Student: The target is peptide deformylase 2 from Bacillota: MALRQIRLSEDEILRKKSRPVEVVDDKIRQILDDMLDTLQNTENGAAIAAPQVGILKQLVVIATGEDIIKLVNPKIVKKEGEQEVVEGCLSIPNVYGKLKRPKKVTVEALNENGEKITLTGEGFLAKCFCHEIDHLDGILFTDLVTEYIK

The starting design is an 88-residue minibinder: LRRRLFRIIARQESIVRAMAPGMKGAGEVRRFLRRQARKIRRGEISPEELVRELEEKREEAMRRFPDEASFYRWVFSKAIRLVRRAAQ

How does it sit on the target?

Tutor: Mainly through its fourth helix. Binder S70 and F71 lie by target F124, while binder R73, W74 and S77 meet the target's T64–G65 loop. Binder W74 and K78 reach the target loop from T42 to A46, and binder R81 touches target Q40. The first helix adds contacts with target E43, N44, V86 and Y96, and binder R58 forms a salt bridge with target E66. All structures and outcomes here are computed estimates that experiments would have to confirm.

Student: The first trial combines I to N at position 15 with R to Y at position 81. Characterise the effect on binding.

Tutor: Favourable: predicted binding improves. In the first helix, I15 rests against target N44, whereas N15 only grazes that area. Y81 keeps the contact with target Q40, and binder A18 and M19 gain contacts with target Y96 and F124, respectively. Neither substitution can take the credit alone. Both carry forward in the incumbent, the best design so far, on which each trial builds.

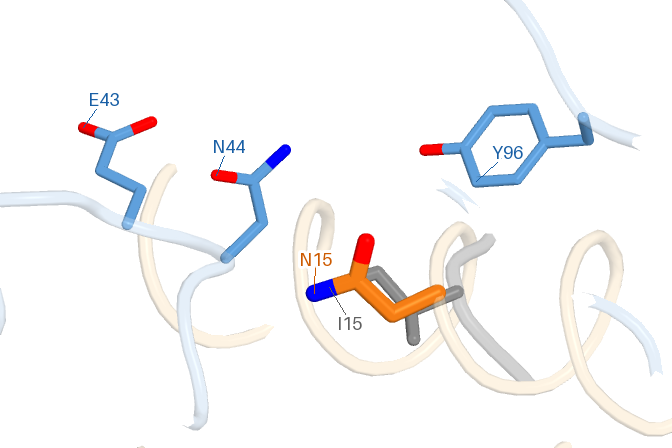
I to N at position 15 near target E43, N44 and Y96, with the old side chain gray, the new one orange and target residues blue. Here and below, any dashes link polar atoms that lie close in one sampled model; the text counts only contacts that most of the models share.

Student: How does F to V at position 71 change affinity?

Tutor: It probably lowers it sharply, by the prediction. Valine still touches target F124, but binder M19 loses target Y96 and F124, and binder P21 loses target V86. A small branched side chain seems a poor replacement for one aromatic ring lying against another.

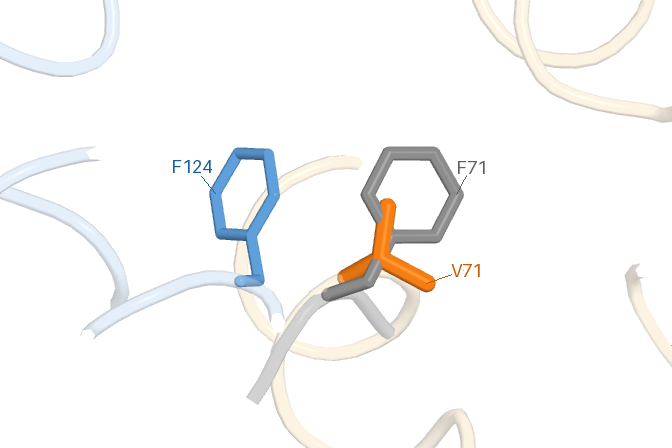
F to V at position 71, beside target F124.

Student: Would A to W at position 18, together with W to L at position 74, be worth keeping?

Tutor: No, predicted binding declines greatly. W18 keeps target Y96 and reaches I149 and K150. L74 retains target A46 and F124 but gives up N44, G45 and T64, backbone hydrogen bonds included. Binder S70 also loses hydrogen bonds. Removing the ring at 74 is a plausible cause, though this trial cannot separate the substitutions.

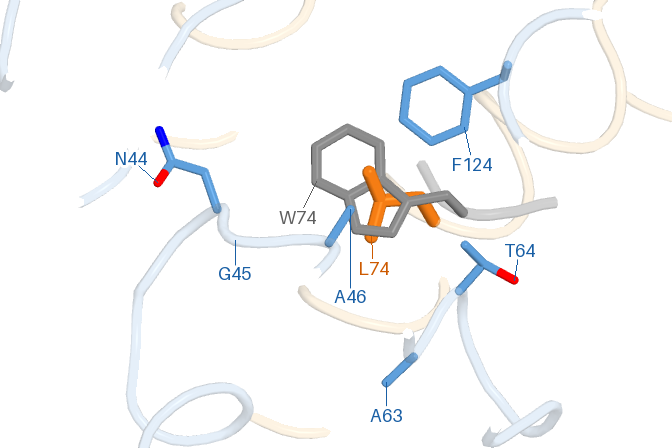
W to L at position 74, among target N44, G45, A46, T64 and F124.

Student: Would S to F at position 70 be a step backward?

Tutor: Yes, modelled binding worsens. Serine hydrogen-bonds to the backbone of target E122, F124 and L125. Phenylalanine trades those bonds for packing against target I62, T64, F124 and L125, and binder R58 loses its salt bridge. This spot appears to suit a small hydroxyl better than hydrophobic bulk.

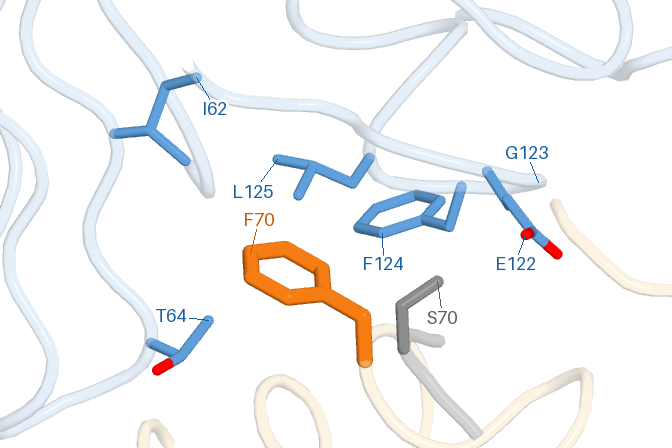
S to F at position 70, with target I62, T64, E122, F124 and L125.

Student: After R to E at position 7, does binding go down?

Tutor: No, it is predicted to stay level. In the incumbent, R7 on the first helix forms a salt bridge with target E43. E7 has no lasting contact, but binder R4, a helical turn away, takes over the bridge, which may compensate.

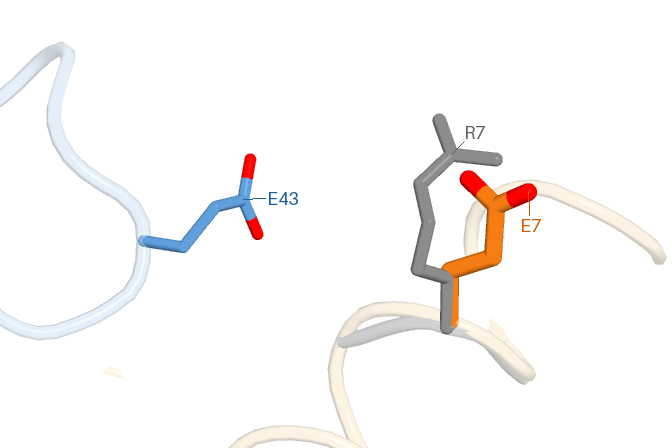
R to E at position 7, near target E43.

Student: Tell me whether F to I at position 71 affects binding.

Tutor: It seems to: computed binding weakens greatly. Isoleucine still meets target F124, but binder M19 shifts from that residue to target V86, and binder S70 loses its bond to target E122. Hydrophobic character alone apparently cannot replace the ring.

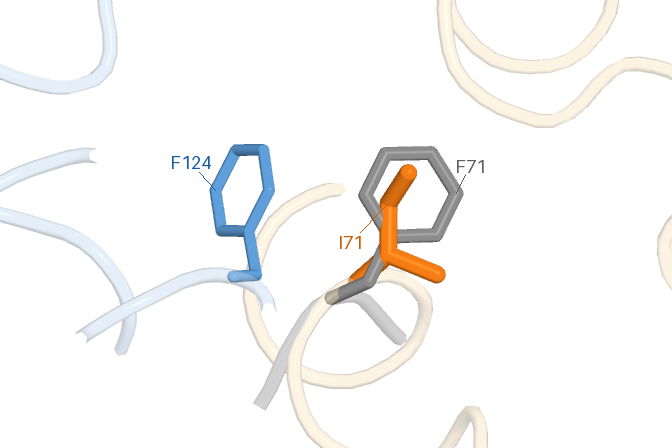
F to I at position 71, beside target F124.

Student: What is the effect of M to W at position 19?

Tutor: Neutral: predicted binding is essentially unaltered. From the first helix, tryptophan lies against target Y96 and F124 just as methionine does. The extra bulk finds no new partner, and the incumbent keeps M19.

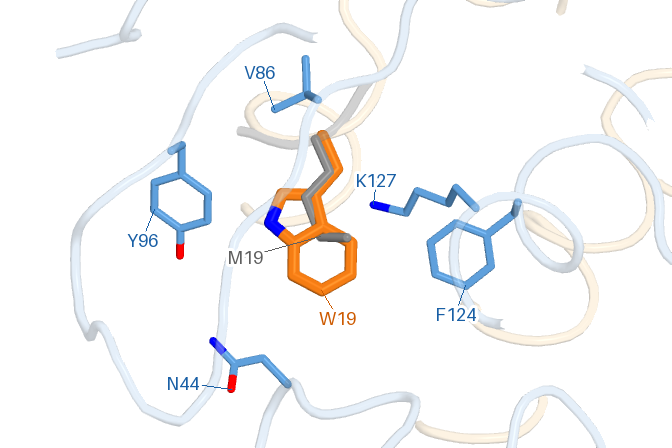
M to W at position 19, with target V86, Y96 and F124.

Student: How does W to S at position 74 change affinity?

Tutor: It is expected to lower it. Serine keeps target T64 and F124, including the backbone-to-backbone bond with T64, which needs no particular side chain. It loses target N44, G45 and A46, suggesting it is too short to span the two loops as tryptophan does.

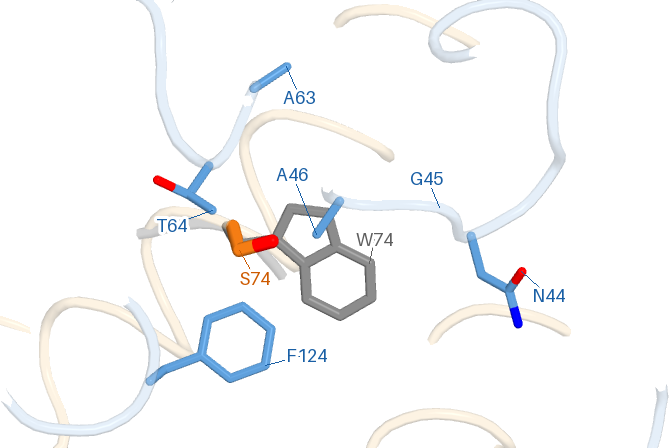
W to S at position 74, among target N44, G45, A46, T64 and F124.

Student: Would S to L at position 77 be worth adopting?

Tutor: No, modelled binding declines. Serine sits against target G65. Leucine touches E66 as well, but binder S70 loses its bond to target E122. Glycine lets a helix approach closely, so a larger residue here may disturb the fit.

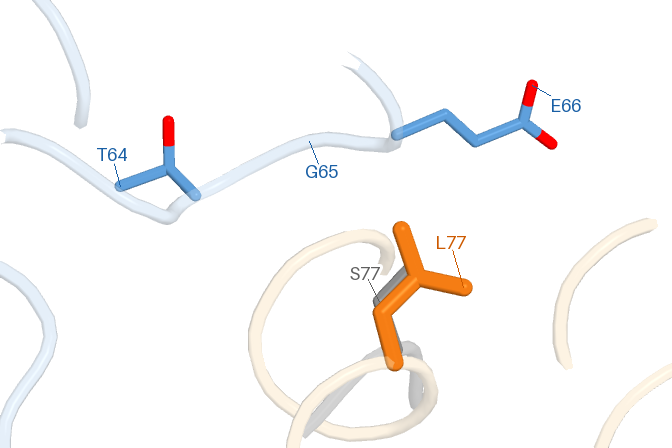
S to L at position 77, by target T64, G65 and E66.

Student: Would F to Q at position 71 set the binder back?

Tutor: Yes, predicted binding is far worse. Glutamine stays against target F124, yet binder M19 and P21 lose the same contacts as with valine. Polar and aliphatic replacements both fare badly, so I infer that the ring's shape helps seat the surrounding interface.

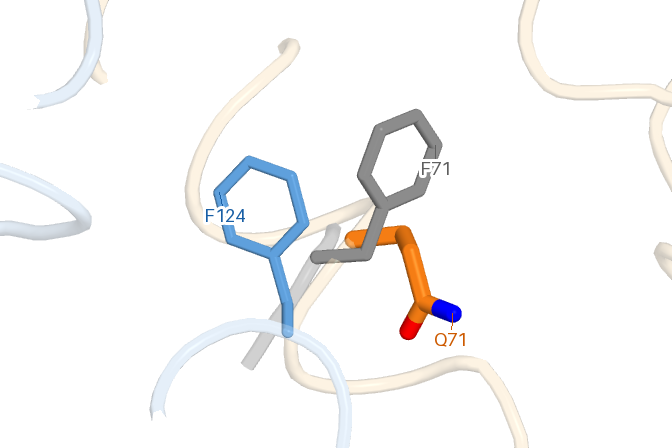
F to Q at position 71, beside target F124.

Student: Does binding fall after R to G at position 85?

Tutor: No, it holds level in the prediction. R85, near the end of the fourth helix, hydrogen-bonds to target N41, while glycine makes no stable contact. A bond at the rim may be worth little because water competes for it.

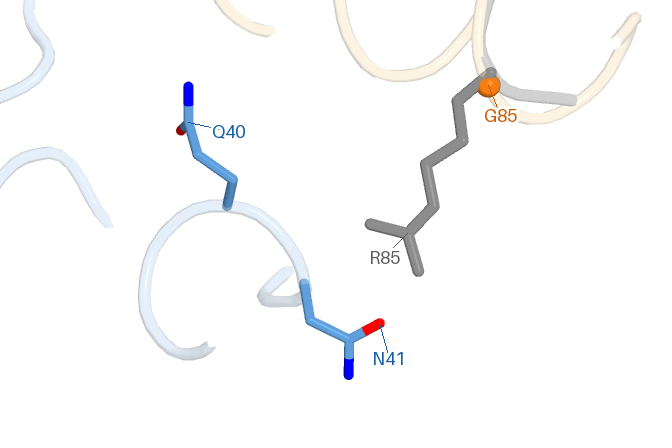
R to G at position 85, near target Q40 and N41.

Student: Does L to Y at position 82 affect binding?

Tutor: It seems to: predicted binding weakens. Leucine, on the fourth helix, only brushes target Q40, T42 and E43. Tyrosine hydrogen-bonds to the backbone of the first two and leans on E43. Those look like gains, so the contacts do not explain the result.

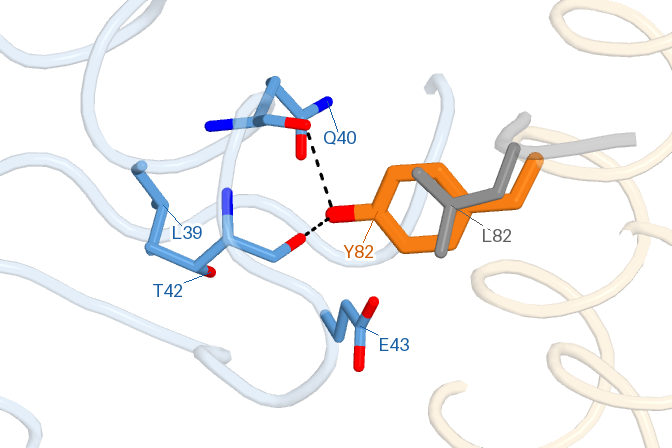
L to Y at position 82, with target Q40, T42 and E43.

Student: Characterise the effect of A to I at position 18.

Tutor: Favourable: computed binding improves. Both residues touch target Y96, but isoleucine offers its ring more hydrophobic surface, which may be the reason. Binder K78 also gains target N44, although binder M19 loses target Y96 and F124, and binder P21 loses target V86. I18 joins N15 and Y81 in the incumbent.

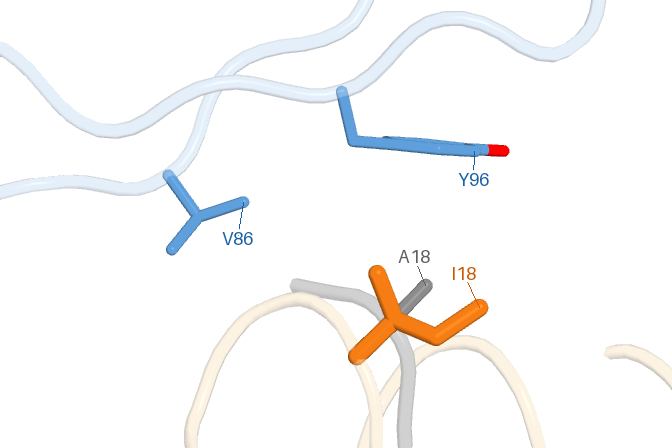
A to I at position 18, beside target V86 and Y96.

Student: What does R to K at position 11 do to affinity?

Tutor: It probably leaves it unchanged, as modelled. Arginine on the first helix rests against target E43, and lysine against neighbouring N44. The charge is conserved and one loop contact replaces another, so the incumbent stands.

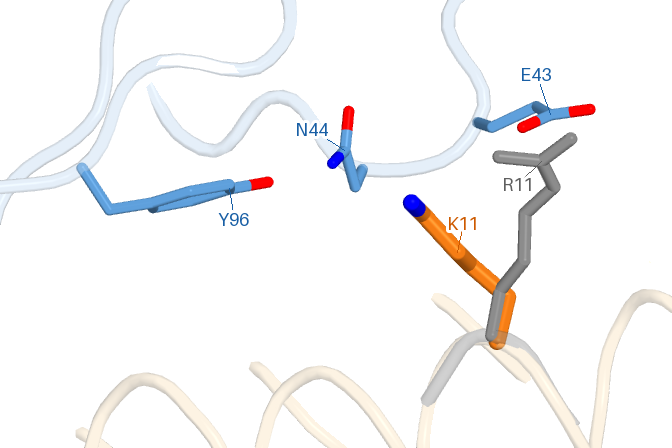
R to K at position 11, with target E43, N44 and Y96.

Student: If M to E at position 19 were adopted, would it be worth keeping?

Tutor: No, predicted binding declines steeply. In the incumbent, M19 only skims target V86, F124 and K127. With glutamate, the binder cannot be placed reliably, so there are no new contacts to interpret. A charge may be costly beside this largely hydrophobic patch, where tryptophan is tolerated in an earlier trial.

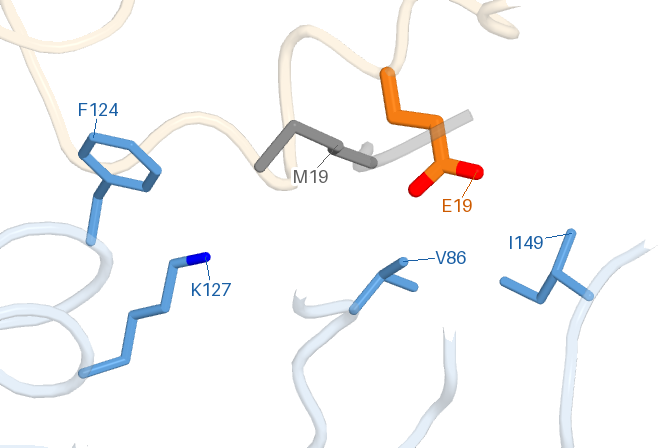
M to E at position 19, with the variant laid onto the earlier design's pose near target V86, F124 and K127.

Student: Would R to V at position 11 be a step backward?

Tutor: No, a predicted step forward. Valine keeps the contact with target E43, while binder R7 gains packing against E43 and binder K78 loses it. Perhaps a compact, uncharged residue fits beside this loop better than long arginine or lysine. V11 enters the incumbent.

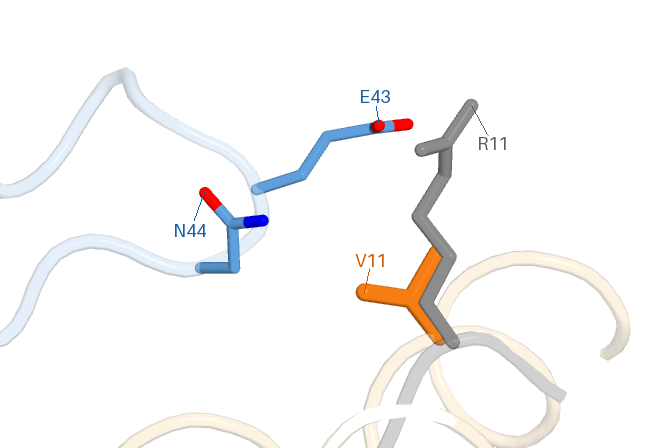
R to V at position 11, beside target E43 and N44.

Student: After K to I at position 78, does binding go down?

Tutor: Yes, it is predicted to drop a long way. Lysine hydrogen-bonds to the backbone of target L39, T42 and G45, and to the T42 side chain. Isoleucine's side chain cannot make such bonds. The binder shifts, I78 meets target Y96, and binder R58 and R73 lose their hold on target T64 to E66. The lysine amino group appears to anchor the pose.

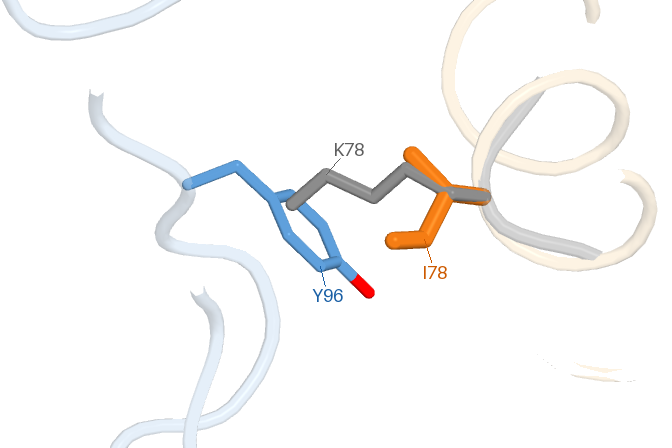
K to I at position 78 near target Y96, with the old binder laid onto the new pose.

Student: Tell me whether W to F at position 74, with R to E at position 85, affects binding.

Tutor: It doesn't appear to in the prediction. F74 keeps target G45, A46, T64 and F124, losing N44 and the hydrogen bond to G45. E85 gives up arginine's bonds to target Q40 and N41, while binder Q12 and M19 gain contacts. An aromatic ring may be enough at 74, although the paired effects could offset each other. Neither substitution carries forward.

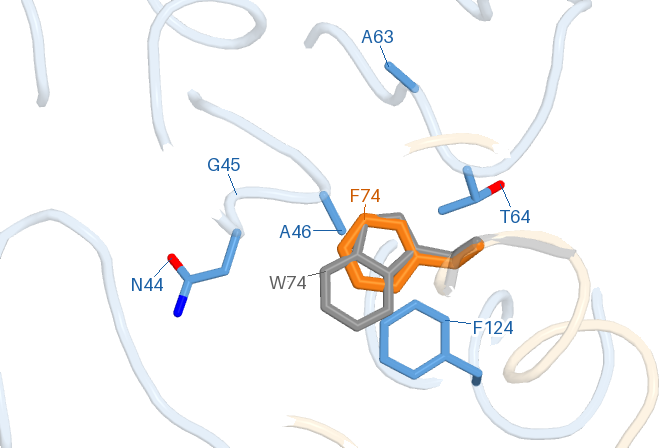
W to F at position 74, among target N44, G45, A46, T64 and F124.

Student: What is the effect of R to E at position 7 combined with I to K at position 18?

Tutor: Unfavourable: modelled binding suffers. E7 loses target E43, and binder R4 again takes up the salt bridge. K18 still touches target Y96, but puts a charge where isoleucine is hydrophobic. That makes K18 the likelier cause, though the neutral result for E7 alone comes from an earlier incumbent.

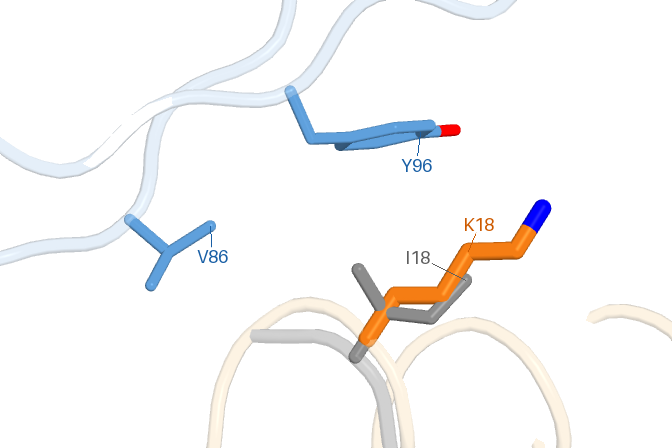
I to K at position 18, beside target V86 and Y96.

Student: Which design is best overall?

Tutor: The one carrying R to V at position 11, I to N at position 15, A to I at position 18 and R to Y at position 81. It is predicted to bind far better than the start, with a confidently modelled interface.

Its sequence is: LRRRLFRIIAVQESNVRIMAPGMKGAGEVRRFLRRQARKIRRGEISPEELVRELEEKREEAMRRFPDEASFYRWVFSKAIYLVRRAAQ

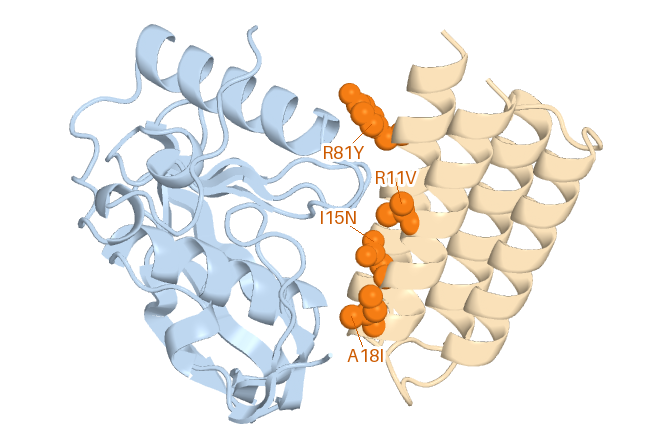
The whole final complex, with the target pale blue, the binder pale orange and the side chains that differ from the start as orange spheres.

Student: What does this target want from a binder?

Tutor: The predictions favour a fourth helix that combines hydrogen bonds to the target's backbone with aromatic packing. That means a small hydroxyl at binder position 70, phenylalanine at 71 against target F124, an aromatic ring at 74 spanning the two target loops, a small residue at 77 over target G65, and lysine at 78 bonding to target L39, T42 and G45.

On the first helix, they favour branched hydrophobic residues, valine at 11 by target E43 and isoleucine at 18 on target Y96, with a nonpolar side chain at 19. Binder N15 and Y81 are supported only as a pair, while positions 7 and 85 look tolerant.

They argue against bulk at 70 or 77, losing the ring at 71 or 74, glutamate at 19, isoleucine at 78 and probably lysine at 18. Tyrosine at 82 is also disfavoured despite its added hydrogen bonds, so extra contacts alone do not promise better predicted binding.